The target is ornithine aminotransferase from Clonostachys.

Target sequence: MGKKEVMDVIGRGEVLSTYGASPPACAAALAALDVLEEEKISERAERLSALLTKTIKTLNPPHLIEHRGGGMYHTLVIDESKPGVTARRAAVLATLRGVLVGNGFNRLRFSPPITITEEDLVKAVGIIVQALKDVETIGDFPGGEFIN

Starting binder sequence: DSSIKFRVELVIPGGGFGEDSYFVLKELERDKENKRVSADLVLNDKNGNEYDVDVSVDMDDVDNLDFTVDDASVKDKIAADVKAIIEFIVKALQ

Backbone model:
Amino acid sequence: MGKKEVMDVIGRGEVLSTYGASPPACAAALAALDVLEEEKISERAERLSALLTKTIKTLNPPHLIEHRGGGMYHTLVIDESKPGVTARRAAVLATLRGVLVGNGFNRLRFSPPITITEEDLVKAVGIIVQALKDVETIGDFPGGEFIN
Amino acid sequence: DSSIKFRVELVIPGGGFGEDSYFVLKELERDKENKRVSADLVLNDKNGNEYDVDVSVDMDDVDNLDFTVDDASVKDKIAADVKAIIEFIVKALQ
């Protein structure tokens, strides 16, 4: 299953494209088609967001203070009180394992592409959760600091 | 199979290359069936020279990793740094 798709397209700041149907001669029919396409994309985003939320709840990750967000933008707020547990270290581990996850302060940010399969979404969340488990024991990073 | 491409700046003080050198991880591939990892790194020295470093390793025998660099005089100077980076990556993939 396509880890490359997850890695190549998952990132911070994904831009929502709008449809550029602009010829005025057919505007009413093209506008109706544009609305139907937007509704299918919105329904997919809601379904994937619900799956992501369900997967987080099922896996019950350690160090999670709060899960925020919806649609295709999710934030995990991390309790960094234990030695070695930081959002940055977890994001680096997840990234090395094939899931591009942003970080800032004590937060992980995950914005999967709308085209991600449900199977890959569940796998990606599992990798993030496992990274949260592993930061306690992974030890020192070579050179001390990785920059994404 | 799978291919991971991401940009990582890992600053490692090099014994032969000085404090200002660093590696950038350009691509990481894992072959789960054969338990192999391949990594494409770029070494950046203090003068802005770049050296392509290609690594392949058996995840069960990391001490015998194999790597190539396009400048043979560089290879011995970076071997310990490359080994440390790959050992960590293999550990992270466990």
């Amino acid at each position: 299953m396509g880890k490359k798709e997850v890695m190549d397209v998952i990132g911070r700041g994904e831009v929502l494209s709008t449809y550029g149907a602009s010829p005025p001669a057919c505007a009413a029919a093209l506008a109706a088609l544009d609305v139907l396409e937007e509704e299918k994309i919105s329904e997919r985003a809601e379904r994937l967001s619900a799956l992501l939320t369900k997967t987080i709840k099922t896996l019950n990750p350690p160090h999670l203070i709060e899960h925020r967000g919806g649609g295709m933008y999710h934030t995990l707020v991390i309790d960094e009180s234990k030695p070695g547990v930081t959002a940055r270290r977890a994001a680096v581990l997840a990234t090395l394992r094939g899931v591009l996850v942003g970080n800032g302060f004590n937060r992980l940010r995950f914005s999967p592409p709308i085209t991600i399969t449900e199977e890959d979404l569940v796998k990606a969340v599992g990798i993030i959760v496992q990274a949260l488990k592993d930061v306690e024991t992974i030890g020192d990073f070579p050179g001390g600091e990785f920059i994404n | 199979d799978s291919s991971i491409k991401f940009r990582v700046e890992l600053v490692i003080p090099g014994g032969g290359f000085g404090e200002d050198s660093y590696f950038v991880l350009k691509e990481l591939e894992r072959d789960k069936e054969n338990k192999r990892v391949s990594a494409d790194l770029v070494l950046n020295d203090k003068n802005g020279n770049e050296y392509d470093v290609d690594v392949s390793v058996d995840m069960d025998d990391v001490d015998n990793l194999d790597f190539t660099v396009d400048d043979a005089s560089v290879k011995d100077k970076i071997a310990a740094d490359v080994k440390a980076i790959i050992e960590f990556i293999v550990k992270a993939l466990q």

Nothing here was measured: every structure and outcome is a computer prediction.

## Round 1: K91E

Does K91E weaken or strengthen binding? It weakens predicted binding sharply. The binder's helical Lys91 rests against the target's Ile138 and hydrogen-bonds to its backbone; with glutamate, the binder finds no reliable pose. A likely reason is that lysine can donate a hydrogen bond to a backbone carbonyl, while charged glutamate cannot.

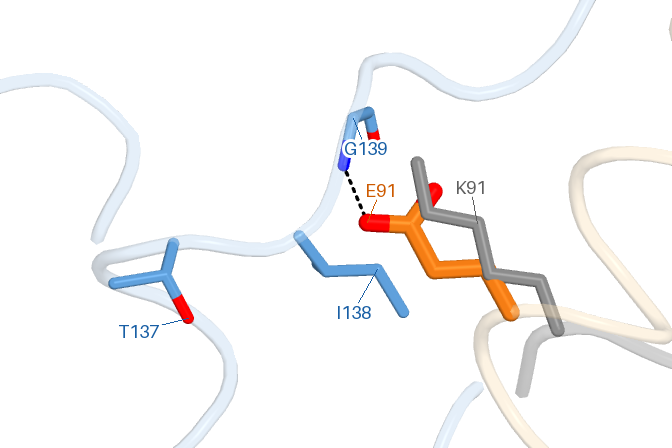
K91E beside the target's Ile138, with the old side chain gray, the new one orange and target residues blue. Only one of the repeated predictions is pictured each time, with dashes for its possible hydrogen bonds; the description keeps to bonds found in a majority of the models.

## Round 2: F88I

Is F88I enhancing, neutral or detrimental? Strongly detrimental to predicted affinity. The binder's Phe88, on the same helix, nestles among the target's Leu96, Ile138, Phe141, Pro142 and Phe146. Isoleucine leaves the docking uncertain. It is hydrophobic too, but probably cannot cover this patch as a broad, flat ring does.

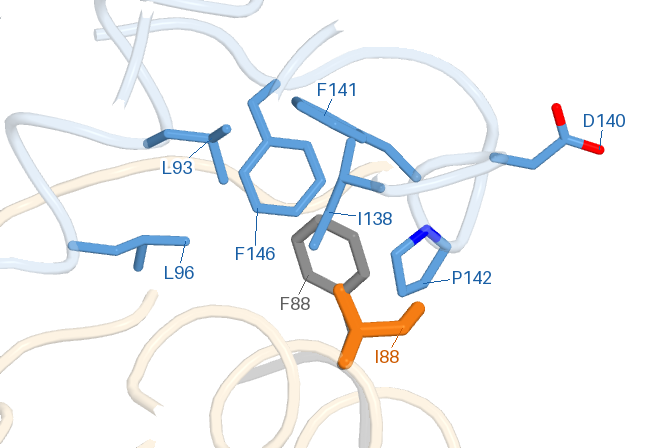
F88I overlaid on the earlier pose, near the target's Leu96, Phe141 and Phe146.

## Round 3: I4N and F6M

What's the binding outcome of I4N with F6M? A predicted reduction. On the binder's first strand, Ile4 has no consistent target contact, while Phe6 leans on the target's Leu96. The variant has no dependable pose. Losing the ring may matter, but the edits can't be separated.

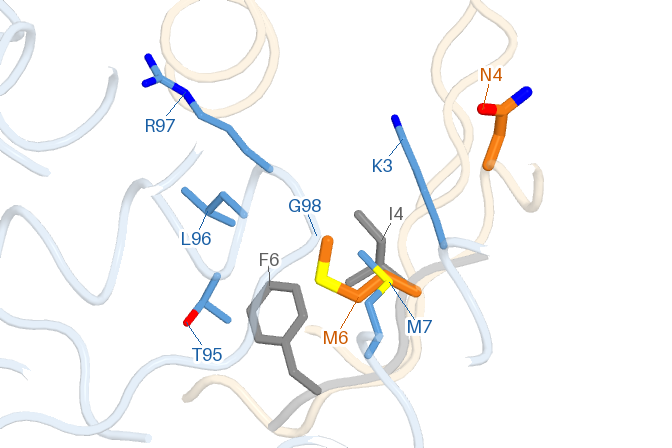
I4N and F6M overlaid on the earlier pose, with the target's Leu96 and Arg97.

## Round 4: F6Y

Is F6Y better, worse or a tie? Better, the prediction says, and it becomes the running best. The binder's Tyr6 keeps phenylalanine's contact with the target's Leu96, reaches Gly98 and hydrogen-bonds to the Leu96 backbone. The likely benefit is an added polar anchor with no loss of aromatic packing.

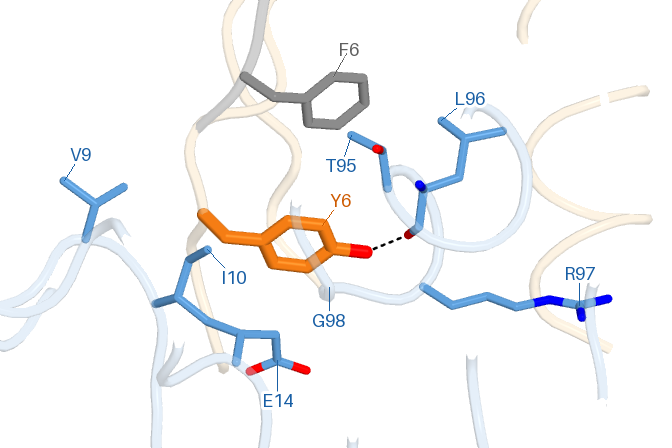
F6Y near the target's Leu96 and Gly98, with the old binder overlaid on the new pose.

## Round 5: K5R and F88Y

Do K5R and F88Y strengthen or weaken binding? They weaken it greatly in the prediction, and no convincing pose emerges. The binder's Lys5 has no lasting target contact to lose, whereas Phe88 lies against the target's hydrophobic patch. A hydroxyl may be awkward there, though K5R could share the blame.

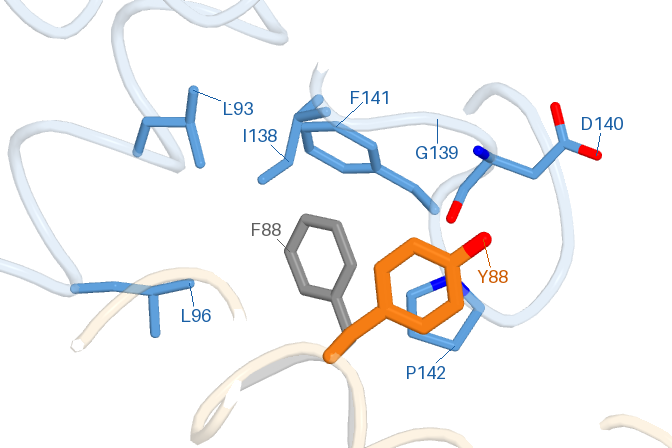
F88Y overlaid on the earlier pose, among the target's Leu96, Ile138 and Phe141.

## Round 6: V11M and L25I

Are V11M and L25I enhancing, neutral or detrimental? Strongly enhancing for predicted affinity, and both join the running best. On the binder's second strand, Val11 touches the target's Asn148; Met11 instead lies against Ile147 and forms a backbone-to-backbone hydrogen bond with it. On the third strand, Leu25 grazes the target's Leu96, and Ile25 also brushes Phe146.

Elsewhere, the binder's Leu10 picks up the target's Asn148, while its Val8 and Ile85 lose their packing against Thr95 and Pro142, respectively. Pinning a strand to the target's tail plausibly explains the gain, but neither edit is tested alone.

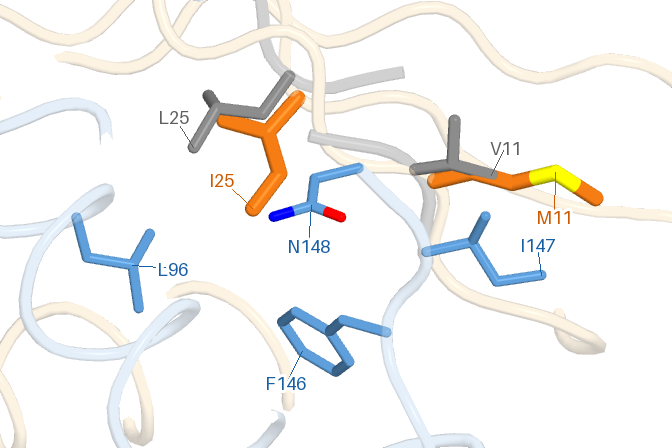
V11M and L25I with the target's Leu96, Phe146, Ile147 and Asn148.

## Round 7: V55A and A92V

What do V55A and A92V do to binding? They bring a predicted improvement, and both carry forward. Binder position 55 makes no regular target contact before or after. Near the end of the binder's helix, Ala92 offers only a backbone hydrogen bond to the target's Arg97. Valine keeps it and adds packing against the target's Leu93, Leu96, Arg97 and Ile138. The branched side chain seems to fill spare room, although V55A may contribute.

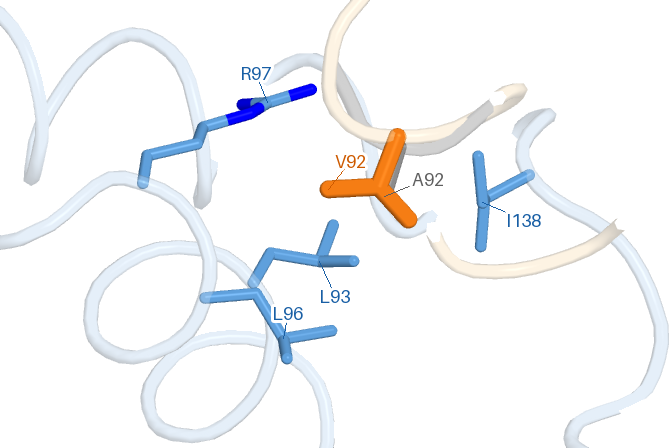
A92V among the target's Leu93, Leu96, Arg97 and Ile138.

## Round 8: F88M

Does F88M come out better, worse or tied? Far worse in the prediction. The binder's Phe88 spans the target's patch from Leu96 to Phe146, but with methionine no trustworthy pose remains. As with isoleucine, hydrophobicity without the ring's shape appears insufficient.

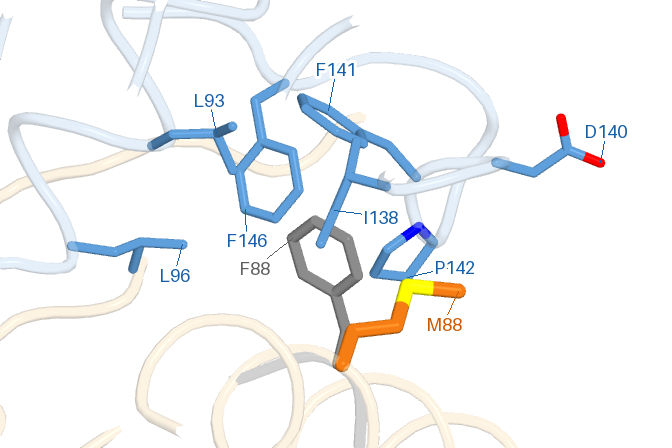
F88M overlaid on the earlier pose, near the target's Leu96, Phe141 and Phe146.

## Round 9: F88Y and V92A

Do F88Y and V92A weaken or strengthen binding? Predicted binding weakens. The binder's Tyr88 keeps most of phenylalanine's partners but loses the target's Pro142. Its Ala92 retains the backbone bond to the target's Arg97, yet packs only against Leu96. The binder's Ile12, Ala84 and Ile85 gain contact with the target's Phe141, apparently too little to compensate. Either edit could be responsible.

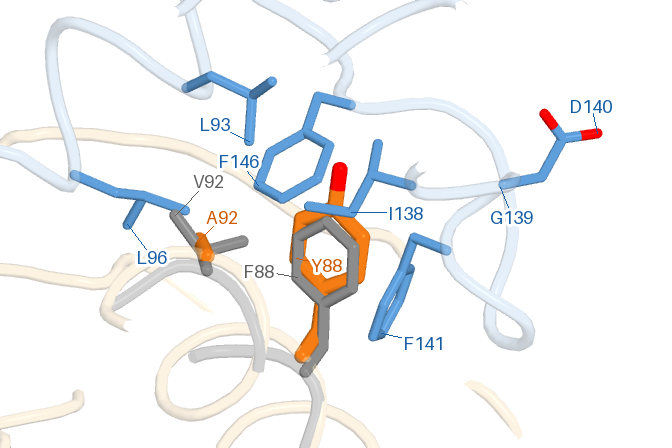
F88Y and V92A with the target's Leu96, Ile138, Phe141 and Phe146.

## Round 10: Y6R and K91R

Are Y6R and K91R enhancing, neutral or detrimental? Detrimental to predicted affinity. The binder's Arg6 touches only the target's Gly98, giving up tyrosine's hydrogen bond and its packing against Leu96 and Arg97. The binder's Arg91 keeps the bond to the target's Ile138 backbone and adds one to Asp140, but both it and Phe88 stop packing against Ile138. The extra polar contact seems not to repay these losses.

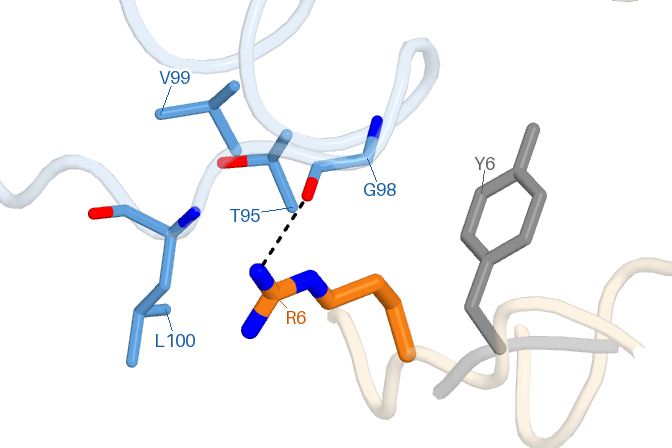
Y6R near the target's Thr95 and Gly98, with the old binder overlaid on the new pose.

## Round 11: I85F

What's the binding outcome of I85F? A large predicted reduction. Old and new side chains alike only skim the target's Pro142, but the binder shifts. Its Pro13 and Ile89 gain the target's Gly143 and Leu96, respectively, while its Leu10 loses Thr95 and Phe146, and its Met11 loses the backbone bond to Ile147. The bulkier ring may disturb how the helix sits, pulling the strand out of place.

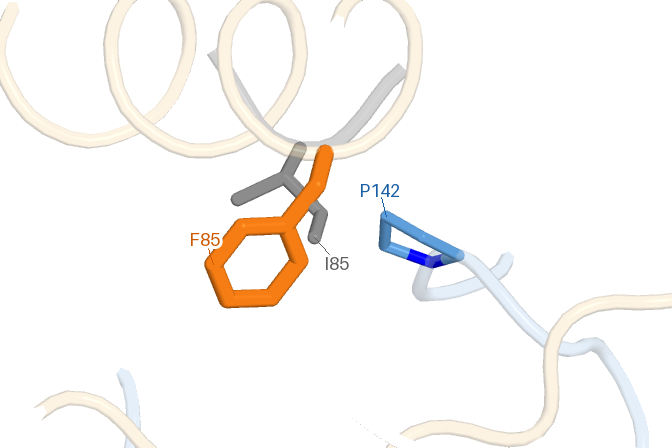
I85F beside the target's Pro142.

## Round 12: F88W

Is F88W better, worse or a tie? Much worse, as modelled. The binder's Trp88 keeps the target's Leu96, Phe141 and Pro142 and reaches the target's Val92, but loses Ile138 and Phe146. The pose moves, separating the binder's Met11 from the target's Ile147, and its Leu10 from Thr95. Tryptophan is probably too large to fit while the strand stays anchored.

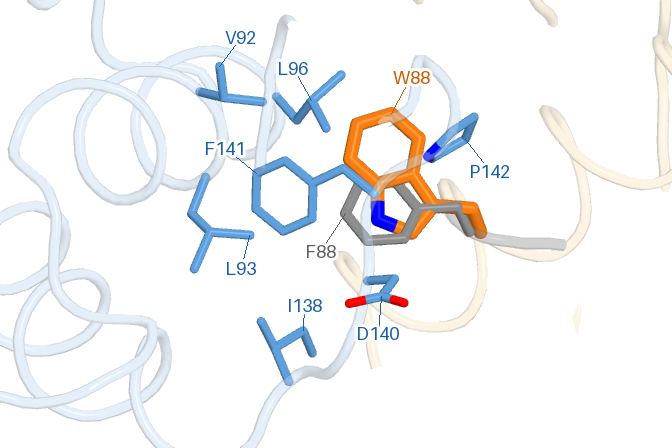
F88W among the target's Val92, Leu96, Phe141 and Pro142.

## Round 13: Y6M and F88Y

Do Y6M and F88Y strengthen or weaken binding? They weaken predicted binding substantially. The binder's Met6 still touches the target's Leu96 and Gly98 but lacks tyrosine's hydrogen bond. Its Tyr88 bonds to the target's Gly139 backbone and meets Asp140, leaving Leu96 and Pro142.

More binder residues gather against the target's Phe141, but the binder's Lys91 loses its bond to Ile138, and its Val92 loses packing there. The hydroxyl may draw the ring out of position, though F88Y is never tested alone.

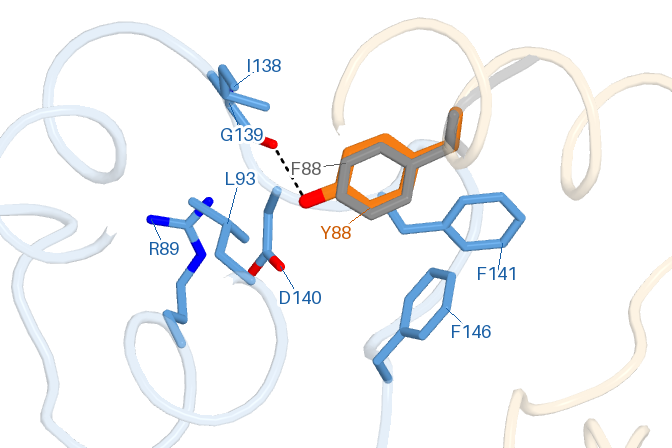
F88Y with the target's Ile138, Gly139, Asp140 and Phe141.

## Round 14: Y6N

Is Y6N enhancing, neutral or detrimental? Detrimental, by the prediction. The binder's Asn6 just brushes the target's Gly98, losing tyrosine's packing and its bond to the Leu96 backbone. Asparagine can form hydrogen bonds, but is probably too short to make this one.

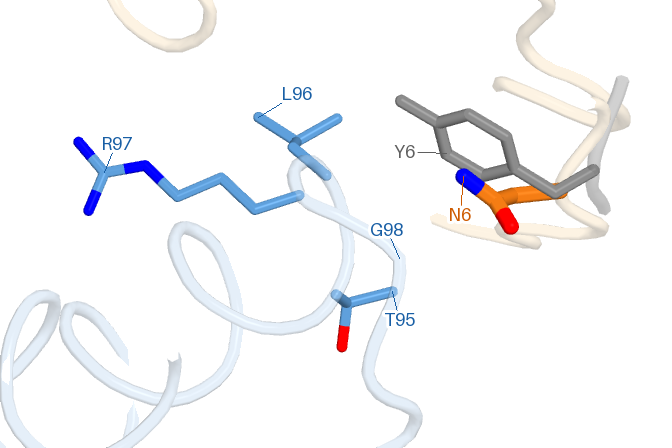
Y6N near the target's Leu96, Arg97 and Gly98.

## Round 15: Y6L

What's the binding outcome of Y6L? A steep predicted reduction. The binder's Leu6 still rests against the target's Leu96 and Gly98, but loses Arg97 and the hydrogen bond, suggesting that packing alone cannot replace tyrosine. The contacts don't explain why it fares worse than asparagine.

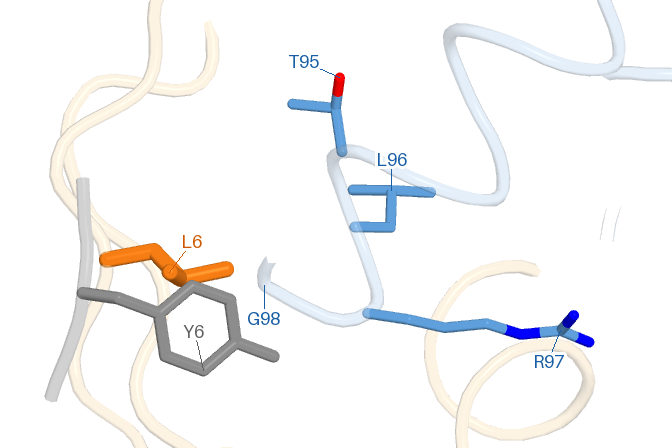
Y6L near the target's Leu96, Arg97 and Gly98.

## What this target wants

The overall best design comes from round 7 and carries F6Y, V11M, L25I, V55A and A92V. It has a confidently modelled interface and is predicted to bind far better than the start.

Final binder sequence: DSSIKYRVELMIPGGGFGEDSYFVIKELERDKENKRVSADLVLNDKNGNEYDVDASVDMDDVDNLDFTVDDASVKDKIAADVKAIIEFIVKVLQ

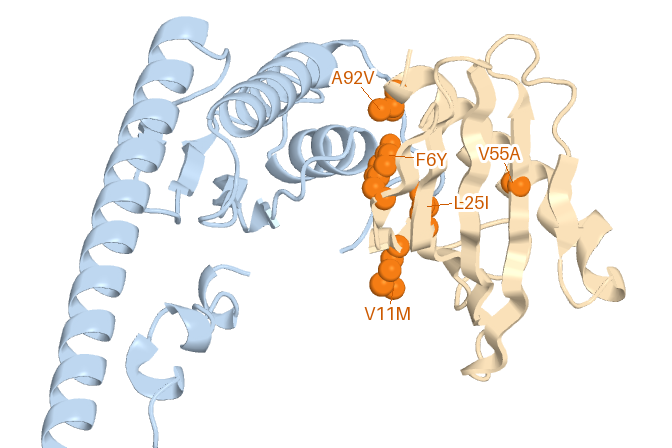
The final complex, with the target pale blue, the binder pale orange and side chains that differ from the start as orange spheres.

The predictions favor a binder that covers the hydrophobic surface formed by the target's Leu96 and its loop from Ile138 to Phe146. On the binder's helix, that means phenylalanine at 88, a hydrogen-bond donor such as lysine at 91 and probably a compact hydrophobe such as valine at 92. On its strands, they favor tyrosine at 6, which both packs and bonds to the target's Leu96 backbone. The binder's Leu10, Ile12 and Ile25 gather against the target's Phe146, while its Met11 holds Ile147 through packing and a backbone bond.

The predictions argue against replacing the binder's Phe88, even with another ring, or trading Tyr6 for a side chain that only packs or is short and polar. They also disfavor glutamate at 91 and a bulky ring at 85, where new contacts come at the cost of the strand's hold on the target's tail.